# Fitting antibody loops to a helical surface of a monooxygenase

An exposed protein surface that mixes oily side chains, charges and backbone groups poses a problem of exchange. Covering the oily parts releases water favorably, but each polar group covered along with them needs a new partner. Here the surface belongs to an antibiotic biosynthesis monooxygenase from an unclassified Nocardioides, and the binder is an antibody Fv with a heavy and a light chain.

Target: MLVVNRFRVSEHDVASFRARVEEAHALLAACAGYVEGTVGRNVDQPDLWLLTTRWANVGSYRRALSSYDVKLGAWELLGTALDEPSAYEVVEPGGELNEPLARET

Starting design: VH: QVQLVQSGAEVKKPGSSVKVSCKASGGNFRFFAYSWVRQAPGQGLEYLGWIIPFDDDTKYNEKFKGRVTITADKSTSTAYMELSSLRSEDTAVYYCARNAKSGFSGDNALAYWGQGTMVTVSS VL: DVVMTQSPLSLPVTLGQPASISCRSSQSLLRSNGDTALYWFQQRPGQSPRRLIYKASNRDSGVPDRFSGSGSGTDFTLKISRVEAEDVGVYYCMQSIQHPYTFGQGTKLEIK

Here is the predicted structure of the unmutated complex.
């Protein structure tokens, strides 16, 4: 499970954003099922930042985000991310894809 | 900039249902509380309930006896309120509103409001 | 349910004069973390409600400084130091201490 959150960060806010994203990342990194993560900044658009994390599975990711410490310390930052799909299955060379489920509307 | 854009006015017959939409922008939709409030013509404000879309955590005003259902579609950043078994007393403007702060429905409540959706129930 | 009681329900005011609106709750609105779960909204004729004051005394961004909120426990006041023509409308208090969240009846402010 791969999660990508992107953020628009004004130059004025960079120092505070860096502190907040590192705190959020540390809280996520302390959760069961966390594998790895990286904070990045776009080389062509320096106001575009990302936090990427890998998780053992969807369940571990959902439990991490639902935990008290992550809600208290990380949801404010994650709430500032661009409103876009963030959760991806990891696709290995030659690997099979999961079948899409029919949606209930 | 936070915006909440609601669906258009509806005219309904008694006994039917209505589903009002509230499309949100200006934040990561799933982490905020979205509330529904109504106002009958010439009357005050009445709270219906809320949802936090991340885990579909919901709370309803029990006055409506299970007639209200609040849902969210994370793929379209849209909250919904459905009111069933409509009565003439349900004629009102229905508003959606978002909290300023993520993660807690009662904290910094109702900071941003939609434009309202008029629902008229008449035979 | 927490009952929210506003007074007066009708408030005619002369331009440039102060106005004061009272809100009382049937129980304390003080949270364990020290926050007060009391909010003030303005609804101008034909418009959606707009939040003015959050957590009893904090003015929202863009709200003129002539508006102030005060009070604690069960007794709260919204004050307008000098009423302007644009202040005409209905004012509501709301509690979020306990579900369902409830509003006062509203106070209609008019220029006389």
């Amino acid at each position: 499970m791969l999660v990508v959150n992107r953020f628009r960060v004004s130059e004025h806010d960079v120092a505070s954003f860096r502190a907040r994203v590192e705190e959020a990342h540390a809280l996520l990194a302390a959760c069961a099922g966390y594998v790895e993560g990286t904070v990045g900044r776009n080389v062509d658009q320096p106001d575009l930042w990302l936090l990427t994390t890998r998780w053992a599975n969807v369940g571990s990711y959902r439990r991490a985000l639902s935990s008290y410490d992550v809600k208290l310390g990380a949801w404010e930052l994650l709430g500032t991310a661009l409103d876009e799909p963030s959760a991806y299955e990891v696709v290995e060379p030659g690997g099979e894809l999961n079948e899409p489920l029919a949606r209930e509307t | 900039q936070v915006q909440l854009v609601q669906s258009g006015a509806e005219v309904k017959k008694p006994g039917s249902s209505v589903k009002v939409s509230c499309k949100a922008s200006g934040g990561n939709f799933r982490f905020f509380a979205y509330s529904w409030v109504r106002q009958a013509p010439g009357q005050g404000l009445e709270y219906l309930g809320w949802i936090i879309p991340f885990d579909d955590d919901t709370k309803y005003n029990e006055k409506f006896k299970g007639r209200v259902t609040i849902t969210a579609d994370k793929s379209t950043s849209t909250a919904y309120m459905e009111l069933s078994s409509l009565r003439s007393e349900d004629t009102a403007v229905y508003y959606c509103a978002r909290n300023a702060k993520s993660g807690f429905s009662g904290d910094n409540a109702l900071a941003y409001w939609g434009q309202g959706t008029m629902v008229t129930v008449s035979s | 349910d927490v009952v929210m009681t506003q007074s007066p329900l009708s408030l005619p005011v002369t331009l440039g004069q102060p106005a004061s609106i009272s809100c009382r709750s049937s129980q304390s609105l003080l949270r364990s973390n020290g926050d007060t779960a009391l909010y003030w909204f303005q609804q101008r004729p034909g418009q959606s409600p707009r939040r003015l004051i959050y957590k009893a005394s904090n003015r929202d961004s863009g709200v003129p400084d002539r508006f102030s909120g005060s009070g604690s426990g069960t007794d709260f006041t919204l004050k307008i130091s000098r009423v302007e023509a644009e202040d005409v409308g209905v004012y509501y208090c709301m509690q979020s201490i306990q579900h369902p969240y409830t509003f006062g009846q509203g106070t209609k402010l008019e220029i006389k």

All structures and outcomes here are computed, and none is confirmed by experiment. Numbering runs sequentially along each chain.

At the start, heavy F31, I52 and F54 gather around target W75, with both phenylalanines also reaching target L65. Heavy N28 hydrogen-bonds to the target backbone at L78 and G79, and heavy F32 rests on that glycine. Heavy S102 bonds to the backbone of target W75 and E76, heavy D55 pairs with target K71, and heavy S77 bonds to target D83. Each mutant is compared with the parent, the best design so far, and its swaps carry forward only if it replaces that parent.

## Heavy N28T + R30S + F54R

Heavy N28T + R30S + F54R is predicted to diminish binding. The model cannot place this mutant reliably, so any explanation rests on the parent. Threonine may not reach the target L78 backbone as asparagine does, and arginine would bring a charge to the nonpolar surface of target L65 and W75.

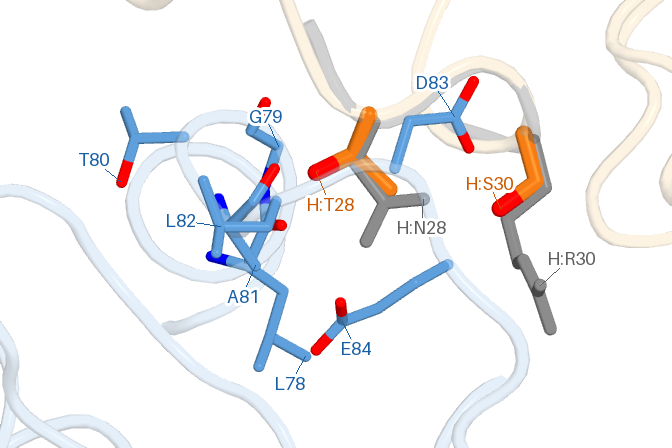
Heavy N28T and R30S are overlaid on the parent's pose beside target L78 to E84, with old side chains gray, new ones orange and target residues blue. The close-ups each come from a single predicted structure, whose polar contacts are dashed; the text follows the consensus of the predictions, so the two can differ.

## Heavy N28P + F29M + S102D

With heavy N28P + F29M + S102D, the antibody is less likely to bind, by the model, and its position is uncertain. Proline lacks both the side-chain amide and the backbone NH of asparagine, which could undo the bonds to target L78 and G79. Aspartate at heavy 102 may also repel target E76.

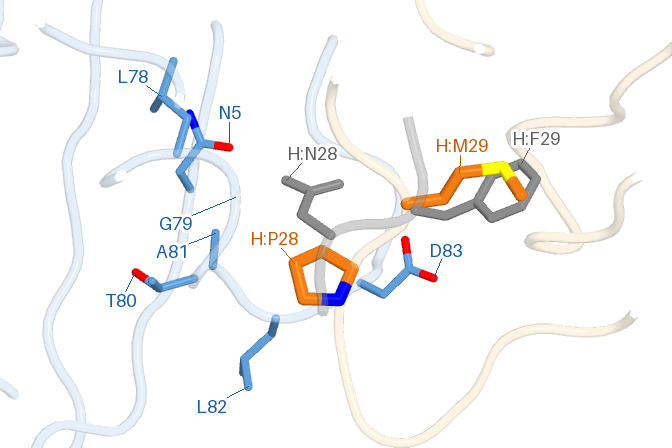
Heavy N28P and F29M are overlaid on the parent's pose near target L78 to D83.

## Heavy G27R + F31Y + D55I

The combination heavy G27R + F31Y + D55I is predicted to be harmful. No dependable complex emerges. Isoleucine cannot keep the salt bridge to target K71, and tyrosine would add a hydroxyl among target L65, W75 and L78, where it may lack a partner.

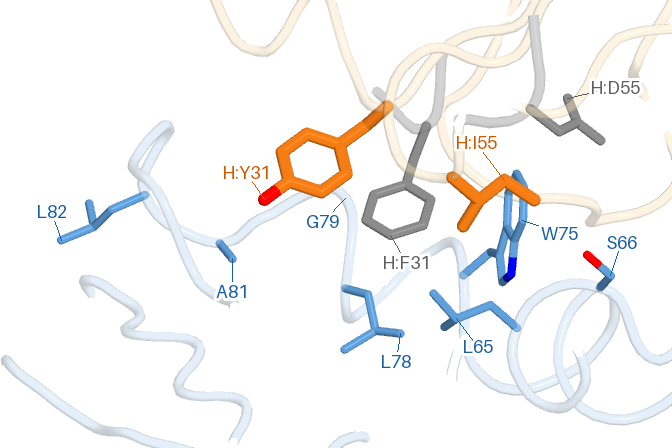
Heavy F31Y and D55I appear with target L65, S66, W75 and L78.

## Heavy R30M

Heavy R30M is predicted to boost binding, and this mutant becomes the parent. The arginine only grazes target E84 and S86, and methionine makes no lasting contact. Elsewhere, heavy F54 gains contact with target S66 and heavy F104 with target Y68. The benefit may therefore be indirect, through a small adjustment in how the loops sit.

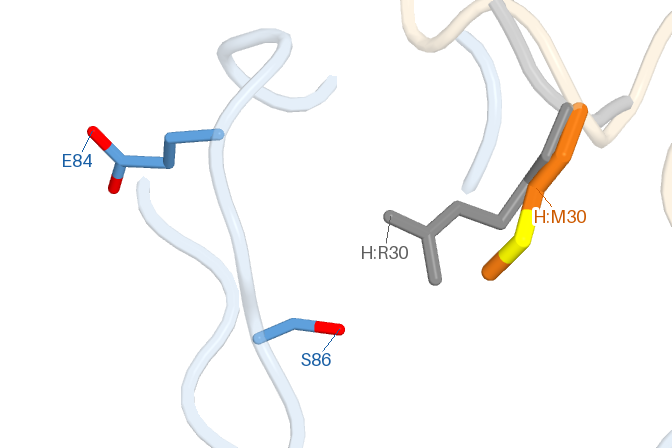
Heavy R30M is shown beside target E84 and S86.

## Heavy F31L + G103D + F104M

Heavy F31L + G103D + F104M is predicted to be harmful. Leucine at heavy 31 keeps target W75, L78 and G79 but loses L65. Methionine at heavy 104 keeps target K71 but loses Y68 and L72. The new aspartate lies near the like charge of target E76, and heavy S102 loses its bond to that residue's backbone. Thinner packing and repulsion could both contribute.

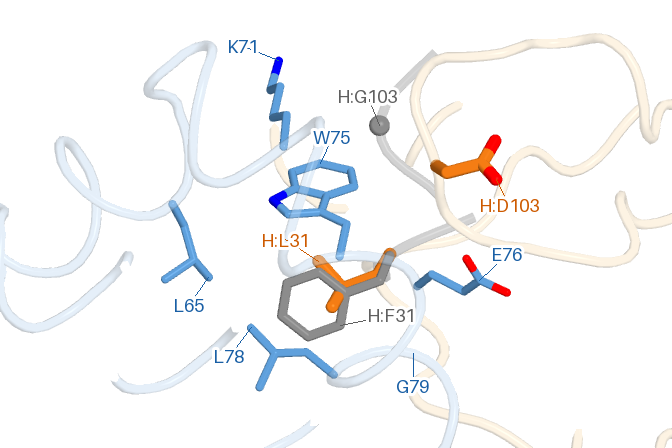
Heavy F31L and G103D appear with target L65, K71, W75 and E76.

## Heavy M30R + D57E + S102A

With heavy M30R + D57E + S102A, the antibody is more likely to bind, by the model, and all three swaps carry forward. The restored arginine lies against target T105 and bonds to its backbone, while the glutamate has no stable contact in this structure. Alanine gives up serine's hydrogen bonds but stays against target W75.

A hydrogen bond must repay the cost of taking its partners out of water, so a plain methyl group may serve as well here as a hydroxyl. The individual contributions remain unresolved.

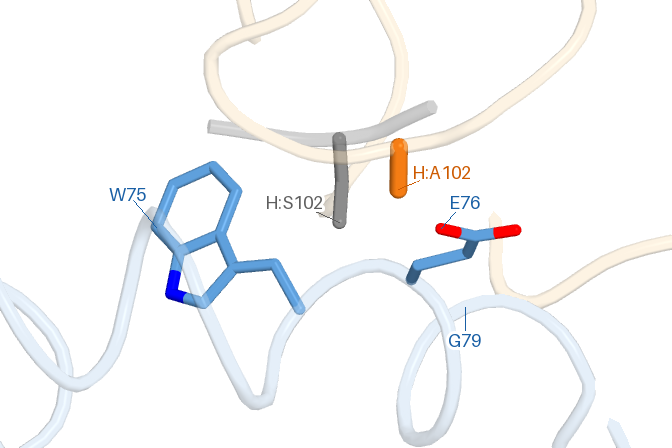
Heavy S102A is shown with target W75, E76 and G79.

## Heavy N28L

The single swap heavy N28L is predicted to diminish binding. Leucine keeps the backbone bond to target G79 and adds contact with target D83, but the backbone of heavy F29 loses its hydrogen bond to that aspartate. A nonpolar side chain beside a carboxylate is probably poor compensation for a polar partner.

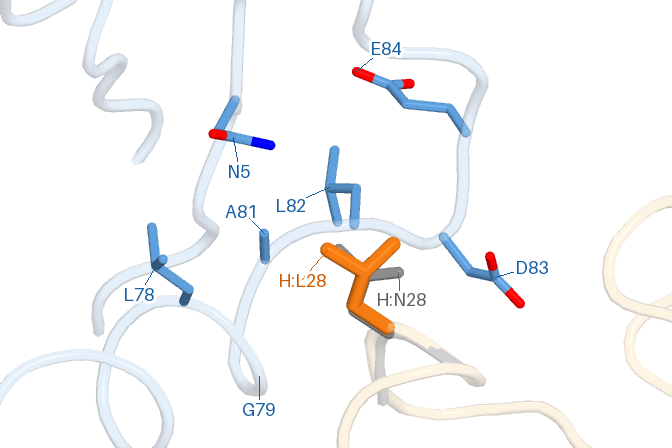
Heavy N28L is shown with target L78, G79, A81 and D83.

## Heavy F29G + F54V + A102V

Heavy F29G + F54V + A102V is predicted to diminish binding greatly, and the antibody docks differently. Heavy 29 loses its bond to target D83. Valine at heavy 54 retains target W75 but not L65 or S66, while heavy 102 moves from target W75 to L72 and G73. A more flexible loop, a missing ring or added bulk could each unsettle the fit.

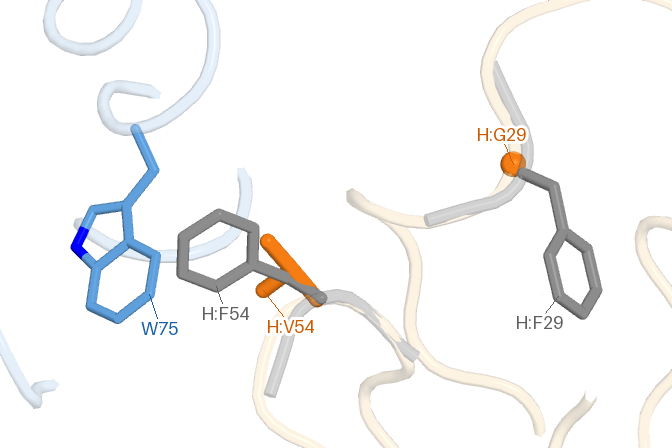
Heavy F54V and F29G appear with target W75, with the parent overlaid on the new pose.

## Heavy A100G + S105P + light I97L

Heavy A100G + S105P + light I97L is predicted to be helpful, making this mutant the parent. None of these positions holds a steady contact with the target before or after, and heavy F54 loses its contact with target S66, so the contacts do not explain the gain. Glycine allows more backbone conformations and proline fewer, which might help shape the third heavy loop.

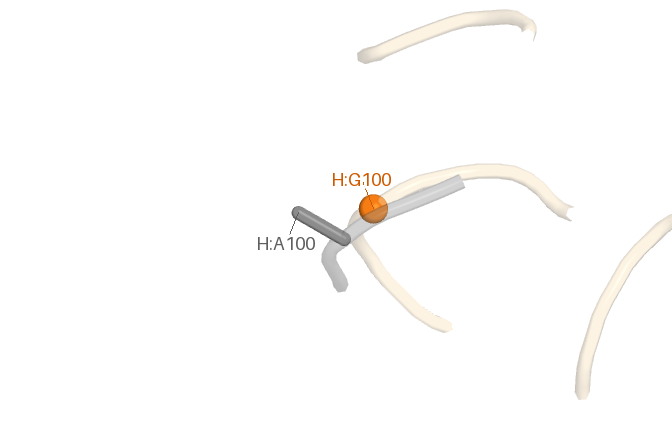
Heavy A100G is shown with no target residue near enough to draw.

## Heavy F31Q

On its own, heavy F31Q is predicted to be very harmful. The parent's ring spans target L65, W75, L78 and G79, whereas the mutant has no trustworthy placement. This result belongs to one position: a flexible polar amide apparently cannot replace a broad hydrophobic face in this patch.

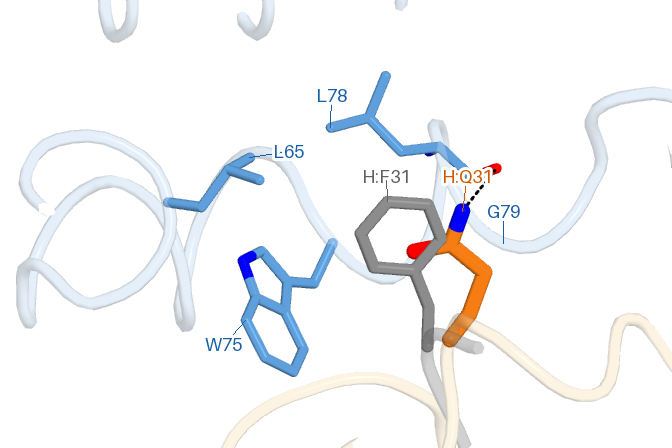
Heavy F31Q is shown among target L65, W75, L78 and G79.

## Heavy R30T + E57F + G103I

Heavy R30T + E57F + G103I makes the antibody far less likely to bind, by the model, and leaves its docking unresolved. In the current parent, heavy E57 forms a salt bridge with target K71, which phenylalanine cannot make. Isoleucine may also crowd the spot where heavy G103 brushes target W75.

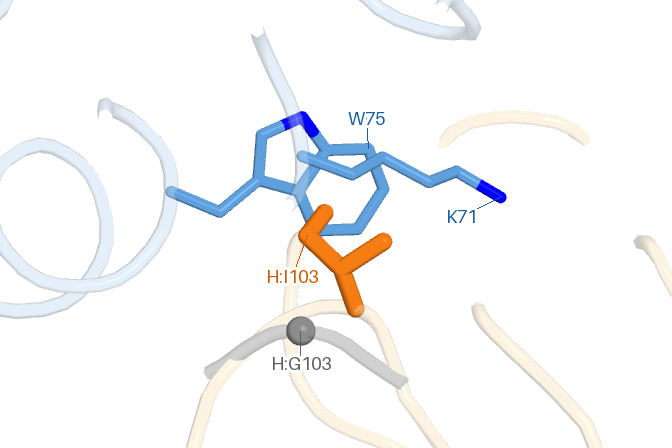
Heavy G103I is overlaid on the parent's pose beside target K71 and W75.

## Heavy G27V + F54W + G103Y

Together, heavy G27V + F54W + G103Y are predicted to diminish binding sharply. The model settles on no reliable arrangement. Heavy F54 fits against target Y61, L65 and W75 in the parent, and tryptophan may be too large for that space. Replacing both glycines could also crowd the target or strain the loops.

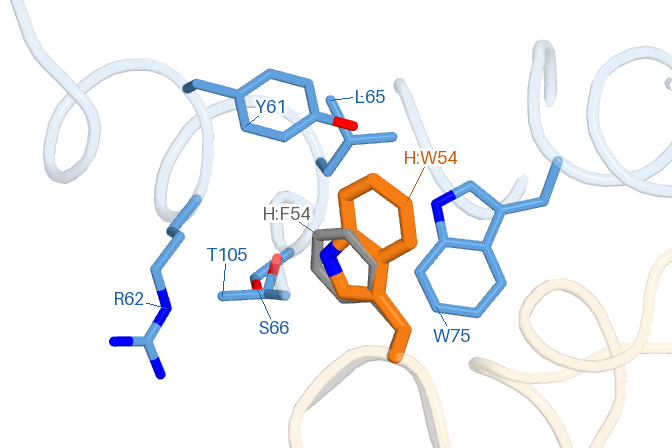
Heavy F54W is overlaid on the parent's pose near target Y61, L65 and W75.

## Heavy G27H + F32Y + G103V

Heavy G27H + F32Y + G103V is predicted to be very harmful. Histidine, like glycine, only skims the target. Tyrosine adds a bond to the target G79 backbone, valine meets target L72, and heavy N28 gains a backbone bond to target A81. These added contacts do not account for the loss, though strain from replacing the glycines is a possibility.

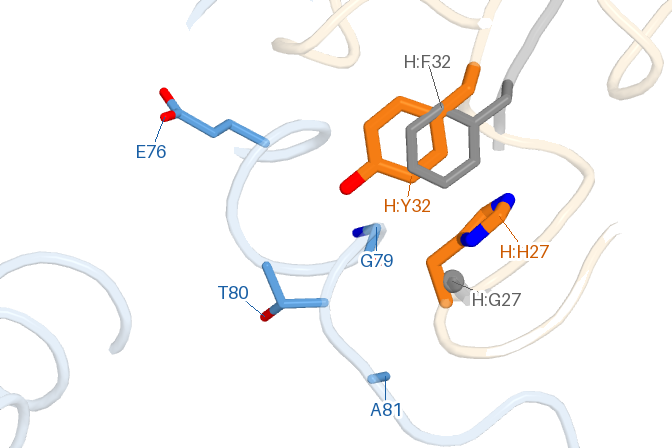
Heavy F32Y and G27H appear with target E76, G79, T80 and A81.

## Heavy G27D + F32L + A102S

The mutant heavy G27D + F32L + A102S is much less likely to bind, by the model, and cannot be positioned with confidence. Aspartate would bring a negative charge near target D83, and leucine removes the flat ring covering target G79. Serine at heavy 102 is compatible with docking in earlier parents, so it seems unlikely to be the sole cause.

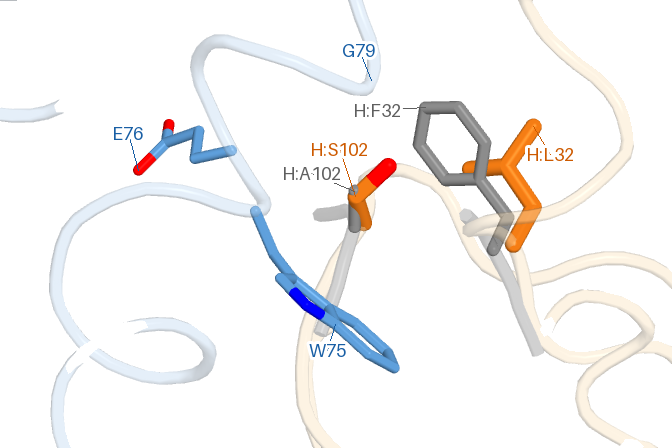
Heavy A102S and F32L appear with target W75, E76 and G79.

## Heavy G27I + F29Y + D55T

Heavy G27I + F29Y + D55T is predicted to diminish binding greatly. The mutant's contacts are uncertain. In the parent, heavy G27 lies close to target G79, A81 and D83, so a branched side chain might disturb the neighboring bond from heavy F29 to target D83. Heavy D55 has only a glancing contact with target S66 to lose.

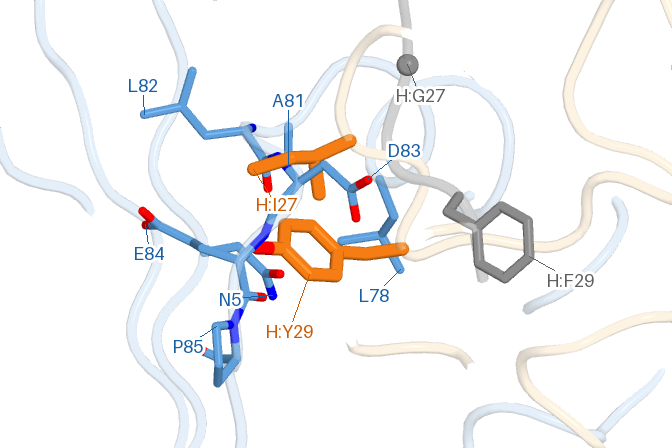
Heavy G27I and F29Y are overlaid on the parent's pose near target A81 to P85.

## Heavy Y34I + K101G + light R31H

The set heavy Y34I + K101G + light R31H is predicted to be harmful. Heavy K101 lies along target E76 and forms a salt bridge with it, and glycine does neither. The other positions make no persistent target contact, so the lost charge pair is the most direct explanation, although changes within the antibody may contribute.

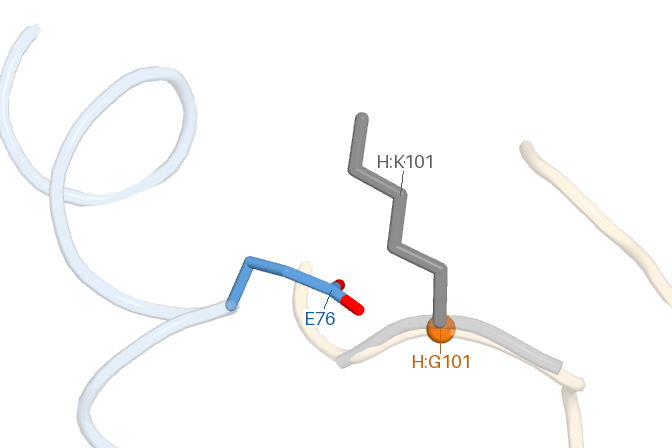
Heavy K101G is shown beside target E76.

## Heavy F29N + F31M + F54L

With heavy F29N + F31M + F54L, the antibody is far less likely to bind, by the model. Methionine keeps only target G79 and leucine only target W75. The antibody shifts, losing the hydrogen bonds of heavy 28 and 29 and the contact of heavy F32. New links from heavy R30 to target D83 and heavy G103 to target K71 apparently fail to make up for this, which suggests that ring shape matters as well as hydrophobicity.

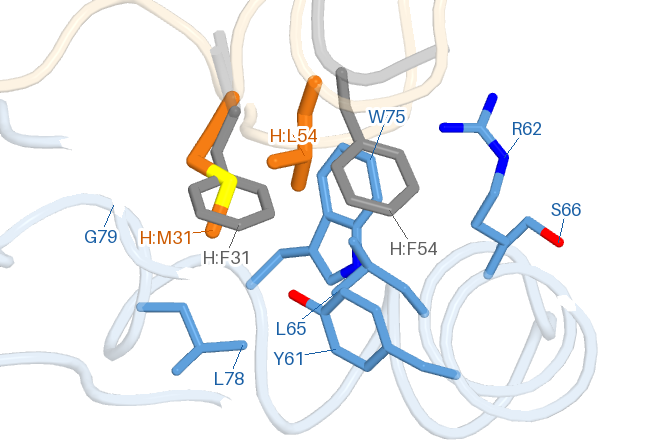
Heavy F31M and F54L appear with target Y61, L65, W75 and G79.

## Heavy G27R + F32T + F54Q

Heavy G27R + F32T + F54Q is predicted to be very harmful. Threonine leaves target G79, and glutamine merely brushes target L65. In the shifted complex, arginine meets target T80 and heavy A102 engages target E76, but heavy F31 loses target L65 and the bonds to target L78 and D83 disappear. The lost rings may help hold their neighbors in register.

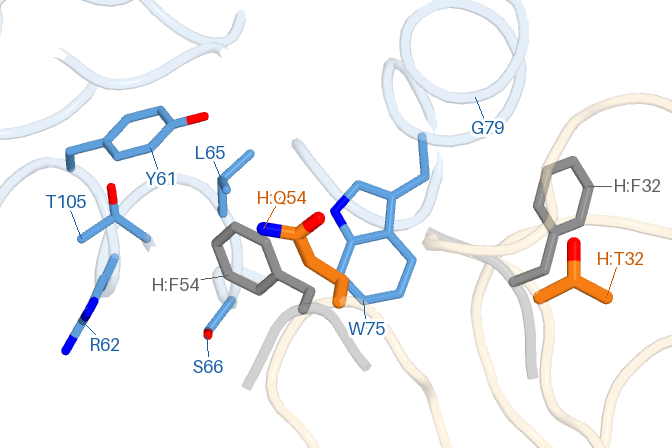
Heavy F54Q and F32T appear with target Y61, L65, W75 and G79.

## Heavy D57E + A100G + S102A + S105P + light I97L

The best design overall carries these five swaps, with heavy 30 back at its original arginine. It is far more likely to bind than the start, by the model, and its interface is predicted with confidence.

Final design: VH: QVQLVQSGAEVKKPGSSVKVSCKASGGNFRFFAYSWVRQAPGQGLEYLGWIIPFDDETKYNEKFKGRVTITADKSTSTAYMELSSLRSEDTAVYYCARNGKAGFPGDNALAYWGQGTMVTVSS VL: DVVMTQSPLSLPVTLGQPASISCRSSQSLLRSNGDTALYWFQQRPGQSPRRLIYKASNRDSGVPDRFSGSGSGTDFTLKISRVEAEDVGVYYCMQSLQHPYTFGQGTKLEIK

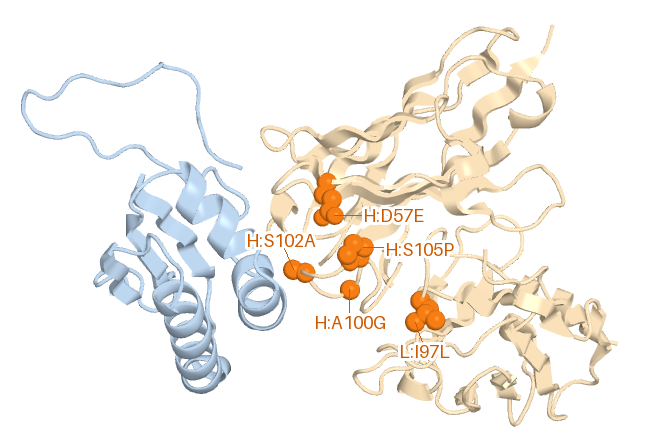
The whole complex shows the target in pale blue and the antibody in pale orange, with side chains that differ from the start as orange spheres.

The predictions favor an aromatic center, with phenylalanines at heavy 31 and 54 covering target L65 and W75. The evidence is clearest for heavy F31, which is also swapped alone. Heavy I52 and a small heavy A102 flank target W75, heavy F32 covers target G79, and heavy F104 spreads over target Y68, K71 and L72.

Around this center, the favored residues are polar partners. Heavy N28 bonds to the target backbone at L78 and G79, while heavy S77 and the heavy F29 backbone bond to target D83. An acidic heavy E57 meets target K71, and a basic heavy K101 meets target E76.

The predictions argue against smaller or polar replacements for the central rings, leucine at heavy 28, and negative charge near target E76. They also favor keeping glycine at heavy 27 and 103, although every replacement there comes with other swaps.